# A nanobody against an archaeal nucleotidyltransferase domain

Our target is the nucleotidyltransferase domain-containing protein from a Thermoprotei archaeon.

Target sequence: MMTEFKYYELNEEEKKYILKKLREILSIEEEIVFAYVHGGFIERSFFRDIDVAVWIKSLEKAFYYTVNYSVKLEIKIGYPVDVHVLNEAPLSFRYHVFTRGKLLFSKDEYLRSLIVNTTIREYLDFKLLEKLVLKESTRVRRS

Starting nanobody, numbered sequentially along the chain: QVQLVESGGGLVQPGRSLRLSCAASGYDLSRFRSAWYRQAPGKQRELVASINVNGRTYYADSVKGRFTISRDNGKNTVYLQMNSLKPEDTAVYYCNVFGDRYWGQGTQVTVSS

Predicted structure:
Amino acid sequence: MMTEFKYYELNEEEKKYILKKLREILSIEEEIVFAYVHGGFIERSFFRDIDVAVWIKSLEKAFYYTVNYSVKLEIKIGYPVDVHVLNEAPLSFRYHVFTRGKLLFSKDEYLRSLIVNTTIREYLDFKLLEKLVLKESTRVRRS
Amino acid sequence: QVQLVESGGGLVQPGRSLRLSCAASGYDLSRFRSAWYRQAPGKQRELVASINVNGRTYYADSVKGRFTISRDNGKNTVYLQMNSLKPEDTAVYYCNVFGDRYWGQGTQVTVSS
Repeated sequence: MMTEFKYYELNEEEKKYILKKLREILSIEEEIVFAYVHGGFIERSFFRDIDVAVWIKSLEKAFYYTVNYSVKLEIKIGYPVDVHVLNEAPLSFRYHVFTRGKLLFSKDEYLRSLIVNTTIREYLDFKLLEKLVLKESTRVRRS
Repeated sequence: QVQLVESGGGLVQPGRSLRLSCAASGYDLSRFRSAWYRQAPGKQRELVASINVNGRTYYADSVKGRFTISRDNGKNTVYLQMNSLKPEDTAVYYCNVFGDRYWGQGTQVTVSS
């Protein structure tokens, strides 16, 4: 019996309340410099979980935030919450969080701007290089 | 209008059991997190147990193994089964739904010989 394919639907006011609660809870954490919400929760009317991305001061605490803190958030919010640490995240993940996500709060706008701008620049350079390599590979295959 | 009505509190001896109920109207409990909090005199309100929309449960360390939260969607009711009660469980117990948005008026639980 298939039992695990659950998704949820909230109206706009209910979502705004959840976002407010997330902001309040996350901002209390001294280690969290800034935080985003991303994924289905903000992109669609329905969602399976709430994706939260954080930038932390001490990378040594990354496991705590991705595992233990995710559970604490789920307990308080009432929906599954996935916490991702941006400090170690792949370039493409960071790019999508910054360009499609919603900023919850920032305690250091200068640092956040630097990280966002660096991420976008590096991603665009990577995509250009990827496009050139694919174009070269396609030419070789036809020969 | 959302209404949450708690029942099942009372005075009991240590080691006994109580079952708290929280019946909801104007609100579908299956769509939202439900929780039980408690507040002893002179102390801050603390989370005792919660049940998520997907049925996952969470318990405070002080009650783990003794208390069980459950939900009956057909009756739109959430329960707290409290076994092996101790004097330190004495408090007003509050039903809570949808984060900290909706609260019941509370039911007194007193564990005393």

Every structure and every verdict on binding you are about to meet comes from computation, and none from measurement.

## The CDR loops

We begin with N54F, in the binder's CDR2. The starting design has no reliable placement on the target, so we cannot say what N54 touches. A note on N54F: it is predicted to weaken affinity. The variant cannot be placed either, so no contact explains the result, and the start remains our running best.

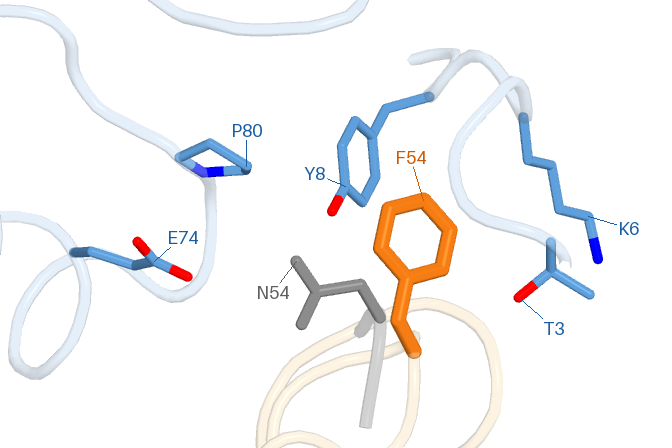
Here is N54F with target K6, Y8, E74 and P80; in close-ups the old side chain is gray, the new one orange and the target's residues blue. These views use one predicted model apiece and draw its polar contacts as dashes; the text follows the consensus of the predictions, so the two can differ.

Next come two changes to the binder, F32R in CDR1 and R101E in CDR3, again with no known partners for the old residues. The likely effect of the pair, as modelled, is that binding gets weaker. The placement is still uncertain, and we cannot divide the blame. We keep neither.

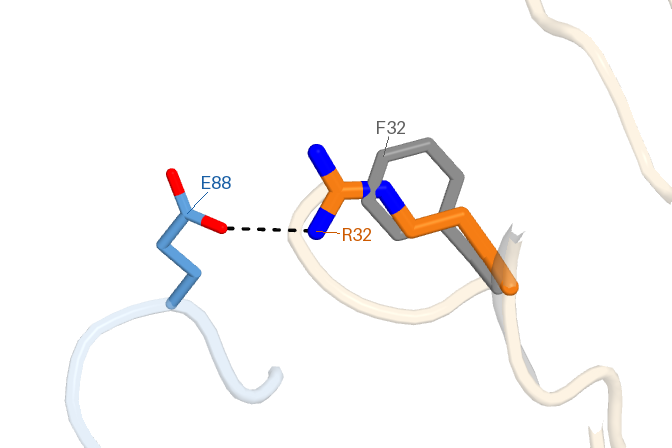
F32R is drawn with target E88, the old binder laid onto the new pose.

Now take N52T and G55R, both in CDR2, where the old residues likewise have no contacts we can trust. Upon these changes, the complex is predicted to form more readily, and this becomes the running best.

We now have a pose to read. The binder's T52 rests against target E74 and G78, while its R55 makes no lasting contact. Threonine's branched side chain may fit that surface and steady the loop. But replacing a glycine can also restrict a loop's shape, so we cannot credit either change alone.

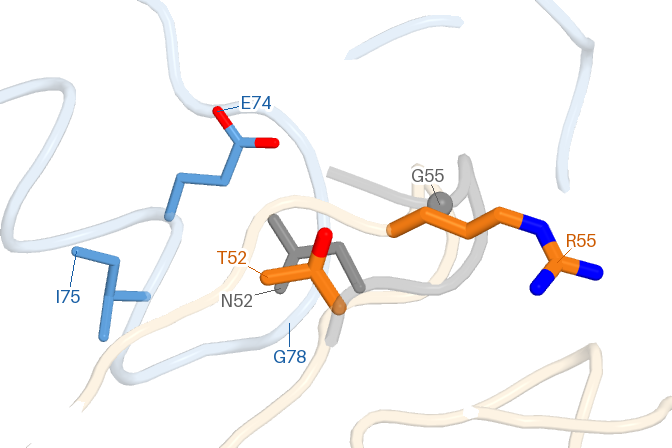
N52T and G55R appear with target E74, I75 and G78.

## Around the rim of the interface

Staying in CDR2, we try T57P. The binder's T57 has no consistent partner on the target. This change is predicted to weaken affinity sharply, and the model can no longer place the binder with confidence. Proline removes a backbone NH and restricts the chain, so it plausibly distorts the stretch that holds the binder's neighboring R56 and Y58 against the target. We keep threonine.

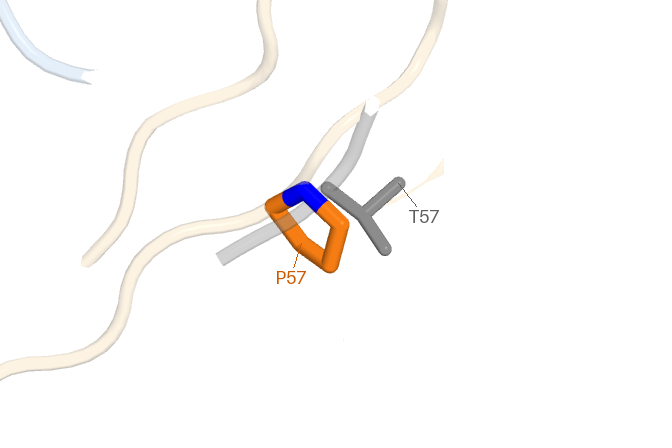
This is T57P, with no target residue near enough to draw.

The following step pairs T57P with R101K in CDR3, where the binder's arginine just grazes target Y17. The expected effect is that binding gets much weaker, and again the pose is unreliable. Since the proline does this by itself, we learn little about lysine. Both changes are dropped.

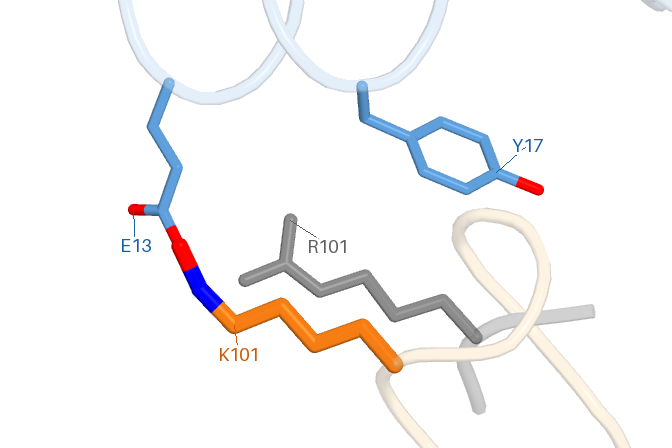
R101K is shown beside target E13 and Y17.

## CDR1 and the target's N-terminal stretch

Consider F32M. The binder's phenylalanine lies against target E14. Upon this change, the complex is predicted to form less readily.

The methionine actually reaches further, touching target E14, Y17 and I18, and the binder's G99 backbone gains a hydrogen bond to Y17. But the binder's F98 loses target I18, its D100 loses a backbone hydrogen bond to Y17, and its R56 loses target V71. My reading is that the flexible chain gains its contacts at its neighbors' expense. F32 stays.

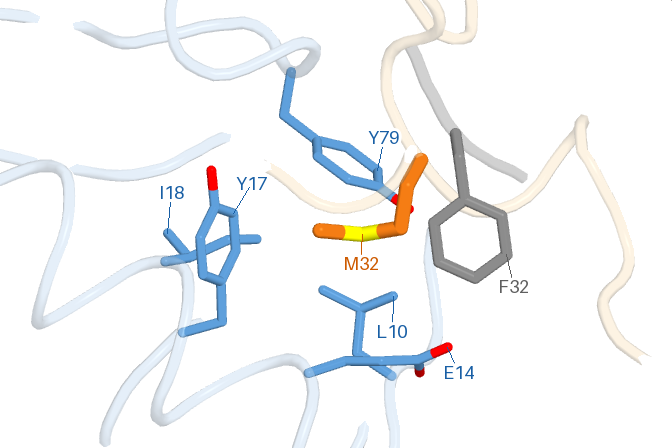
F32M is drawn among target L10, E14, Y17, I18 and Y79.

Nearby in CDR1 we have D28T, at a binder residue with no regular contact with the target. Note the prediction for D28T: it greatly weakens affinity. No dependable pose remains, and the contacts do not tell us why. The aspartate may help shape the loop, but that is conjecture. We leave it in place.

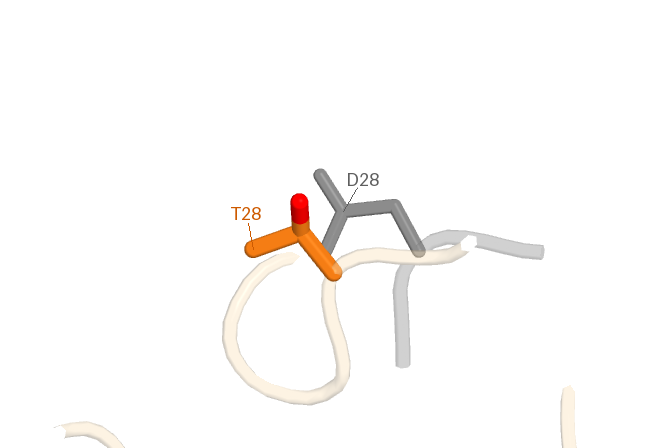
D28T is shown alone, as no target residue lies close enough.

Now R31N. The binder's R31 forms a salt bridge with target E14 and hydrogen bonds to the backbone of target E9, while its own backbone bonds to target Y79. The likely effect, by the prediction, is that binding gets far weaker. The binder loses its defined position. Asparagine is short and neutral, so presumably it can neither span the distance nor complement the glutamate's charge. Arginine is retained.

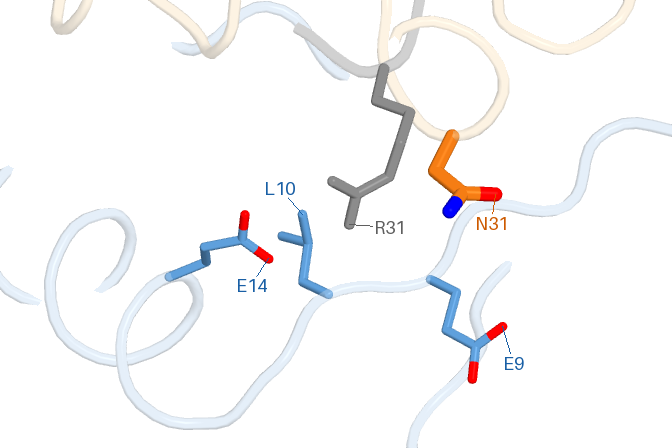
R31N appears with target E9, L10 and E14.

We then combine R31N with V53A in CDR2. The binder's V53 nestles against target Y8 and Y79 and makes a backbone-to-backbone hydrogen bond with target G78. Upon this pair of changes, the modelled complex forms far less readily, with no trustworthy pose. Alanine would offer the tyrosines less surface, but R31N alone is enough for such a drop. Neither is carried forward.

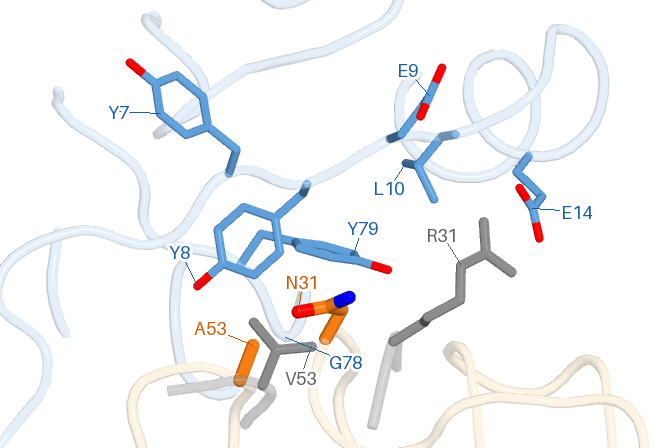
V53A and R31N are drawn with target Y8, E9, E14, G78 and Y79.

## The faces of the target's helices

In CDR3 we try F98Y. The binder's F98 sits on a target helix, against E14, Y17 and I18. This change is predicted to weaken affinity severely, and the placement becomes uncertain. All we have added is a hydroxyl, which suggests a snug, largely nonpolar site with little room for a polar group. We stay with phenylalanine.

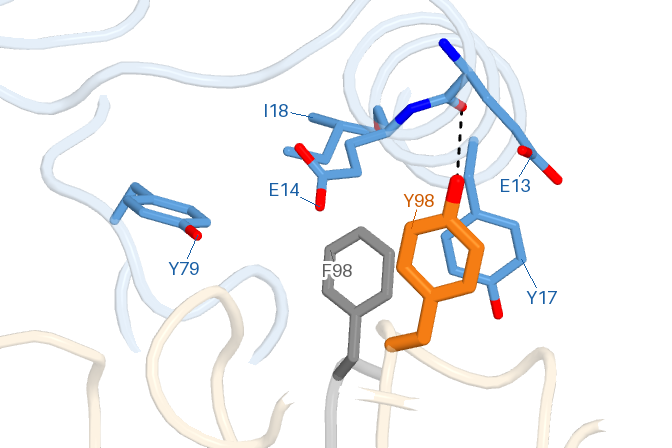
F98Y is seen with target E13, E14, Y17, I18 and Y79.

Next is F98L together with V53A, changing the binder's ring on that helix and its valine beside target Y8 and Y79. The expected effect is that binding gets much weaker. The model finds no convincing pose. Both replacements are smaller and might leave gaps, although neither is ever tested alone. The running best is unchanged.

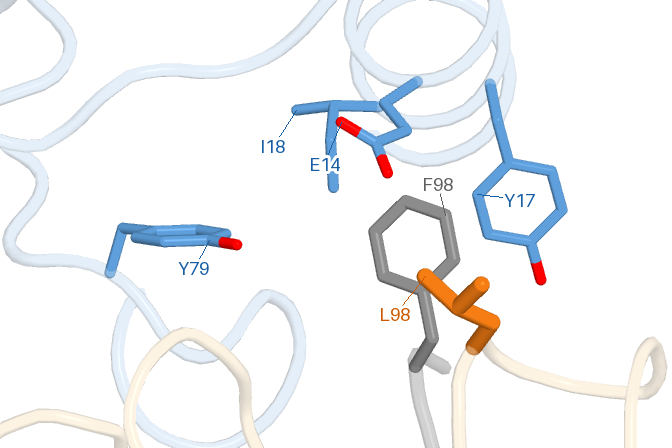
F98L is laid onto the earlier design's pose, with target E14, Y17, I18 and Y79.

Back in CDR2, take Y58W. The binder's tyrosine leans on I75, in another target helix. Upon this change, the complex is predicted to form much less readily, and we lose the pose. Tryptophan can cover an isoleucine well, so I suspect its larger ring system simply does not fit here. Y58 is kept.

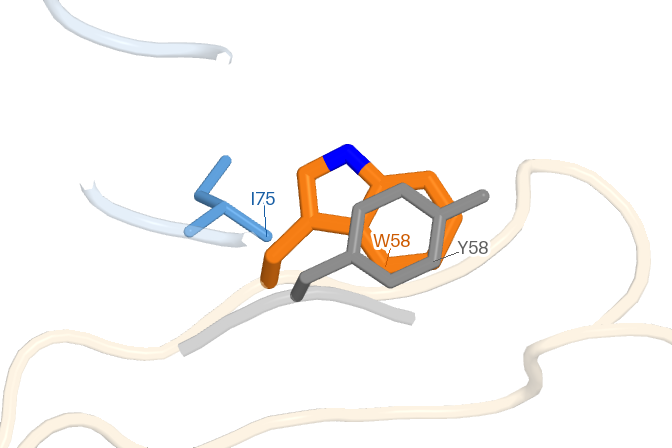
Y58W is drawn next to target I75.

Now D100N in CDR3, where the binder's aspartate hydrogen bonds to target Y17 through its backbone. A note on D100N: predicted affinity falls steeply. There is no reliable pose, and that contact does not explain it, because asparagine has the same backbone. The negative charge may matter, with target K21 nearby. We keep the aspartate.

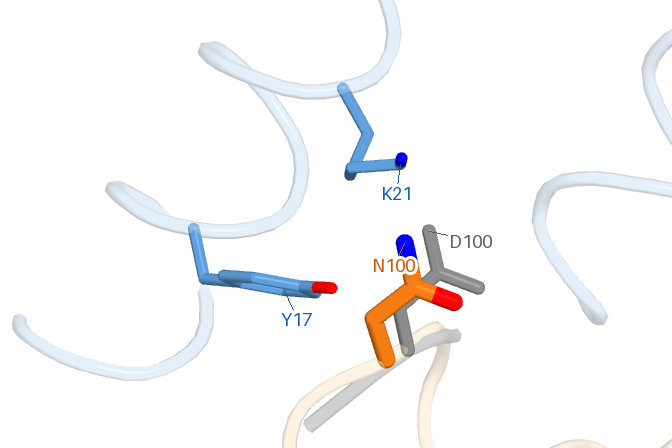
D100N is laid onto the earlier design's pose, beside target Y17 and K21.

We turn to R56P in CDR2. The binder's R56 lies along target V71, E74 and I75 and forms a salt bridge with E74. The likely effect in the model is that binding gets far weaker, and the binder no longer settles anywhere with confidence. Proline gives up both the reach and the charge, and may bend the loop too. We discard it.

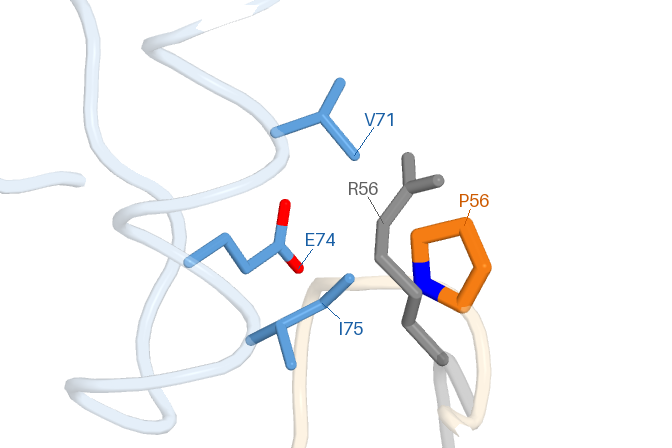
R56P is laid onto the earlier design's pose, with target V71, E74 and I75.

Our next change is F98R, returning to the binder's ring against target E14, Y17 and I18. Upon this change, the complex is predicted to form less readily. You might imagine arginine pairing with E14, but the binder takes a different pose, in which R98 has no stable target contact. As with the earlier replacements, the site seems to prefer phenylalanine's flat, nonpolar shape. F98 remains.

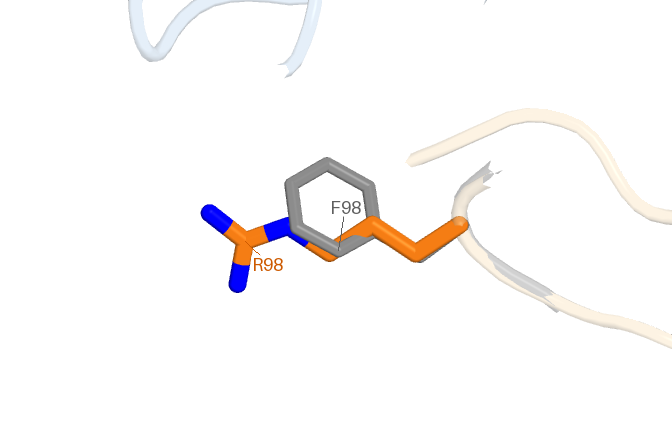
F98R is shown with the old binder laid onto the new pose and no target residue within drawing range.

Here are S50A in CDR2 and D100G in CDR3. The binder's S50 only brushes target I75, and its D100 has that backbone bond to target Y17. Together they are predicted to weaken affinity drastically, leaving the pose undetermined. Glycine, like asparagine, removes the charge, and it may loosen the loop, but we cannot separate its effect from the alanine's. We adopt neither.

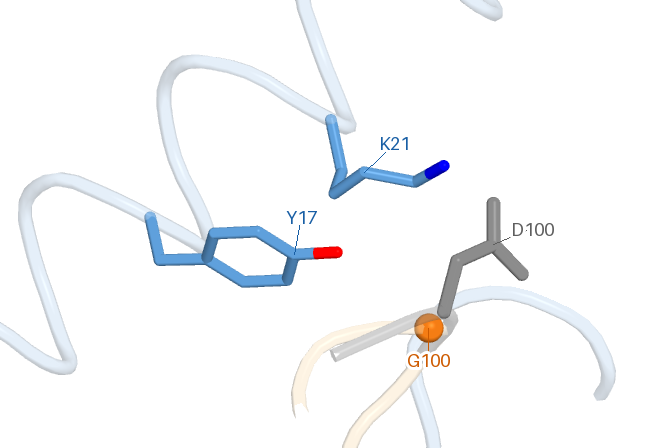
D100G appears with target Y17 and K21.

One position earlier in CDR3, we try G99M. The binder's glycine makes only glancing contact with target Y17. The likely effect, as computed, is that binding gets much stronger, and this becomes the running best.

Methionine lies against target Y17, I18, K21 and I77, and the binder's R33 gains contact with I77 as well. The binder's R56 lets go of target V71, and D100 loses its backbone bond to Y17. The gain probably comes from filling space that glycine leaves empty: a long, flexible, nonpolar chain suits a patch made of a tyrosine ring, isoleucines and a lysine's hydrocarbon stem.

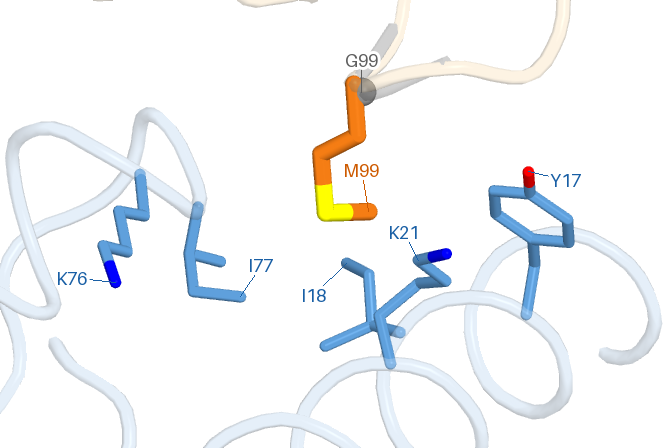
G99M is drawn among target Y17, I18, K21, K76 and I77.

## CDR1 beside target E14

On that background we try R31D with F32W. The binder's R31 has its salt bridge to target E14 and its hydrogen bonds with target E9 and Y79, and its F32 rests on E14. Upon these changes, the complex is predicted to form far less readily.

D31 keeps only the backbone bond to Y79, and W32 makes faint contact with target L10, E14 and Y79. The binder's R56 picks up target V71 and I75, evidently without making up the loss. Putting a negative charge near E14 is a plausible cause, consistent with R31N, though the bulky tryptophan may contribute. Both are set aside.

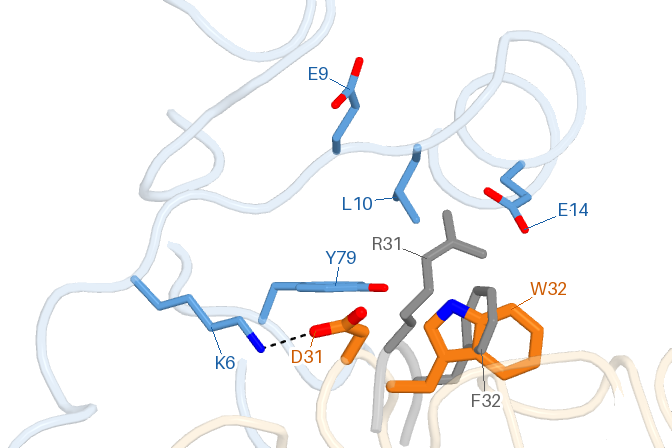
R31D and F32W appear with target K6, E9, L10, E14 and Y79.

## The whole interface

Our best design overall carries N52T, G55R and G99M. It is predicted to bind far better than the start, with moderate confidence in the modelled interface.

Final sequence: QVQLVESGGGLVQPGRSLRLSCAASGYDLSRFRSAWYRQAPGKQRELVASITVNRRTYYADSVKGRFTISRDNGKNTVYLQMNSLKPEDTAVYYCNVFMDRYWGQGTQVTVSS

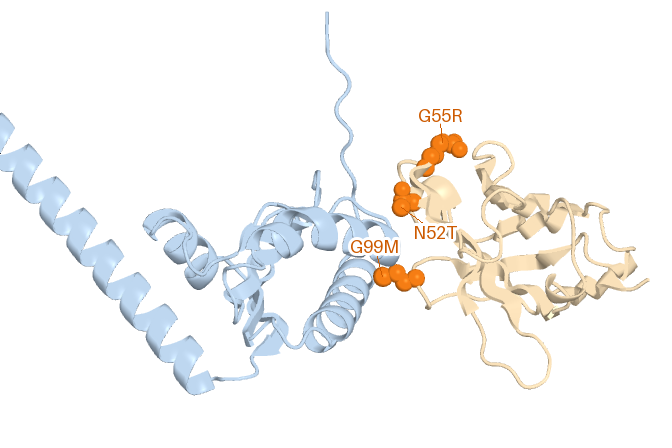
The final complex shows the target in pale blue, the binder in pale orange and the side chains that differ from the start as orange spheres.

So what does this target want? The predictions favor nonpolar cover for the patch around its Y17, I18 and I77, supplied by the binder's F98 and M99, with F32 alongside on target E14. Around that patch they favor complementary charges: binder R31 with target E14, and binder R56 with target E74. In the final model the binder's D100 also forms a salt bridge with target K21 and hydrogen bonds to Y17, which binder R101 rests against.

Along the target's stretch from E74 to Y79, they favor compact, branched T52 and V53 on the binder, and its Y58 on target I75. The binder's R33 hydrogen bonds to the backbone of target I75 and K76, and its N54 to target Y8. Of these, T52 enters only together with R55, V53 is never changed alone, and R33 is untested.

The predictions argue against proline at binder positions 56 and 57, tryptophan at 58, methionine at 32, polar or charged replacements at 98, and losing the charge at 31 or 100. They also favor keeping the binder's D28 and T57, a reminder that a residue can matter without a steady contact of its own.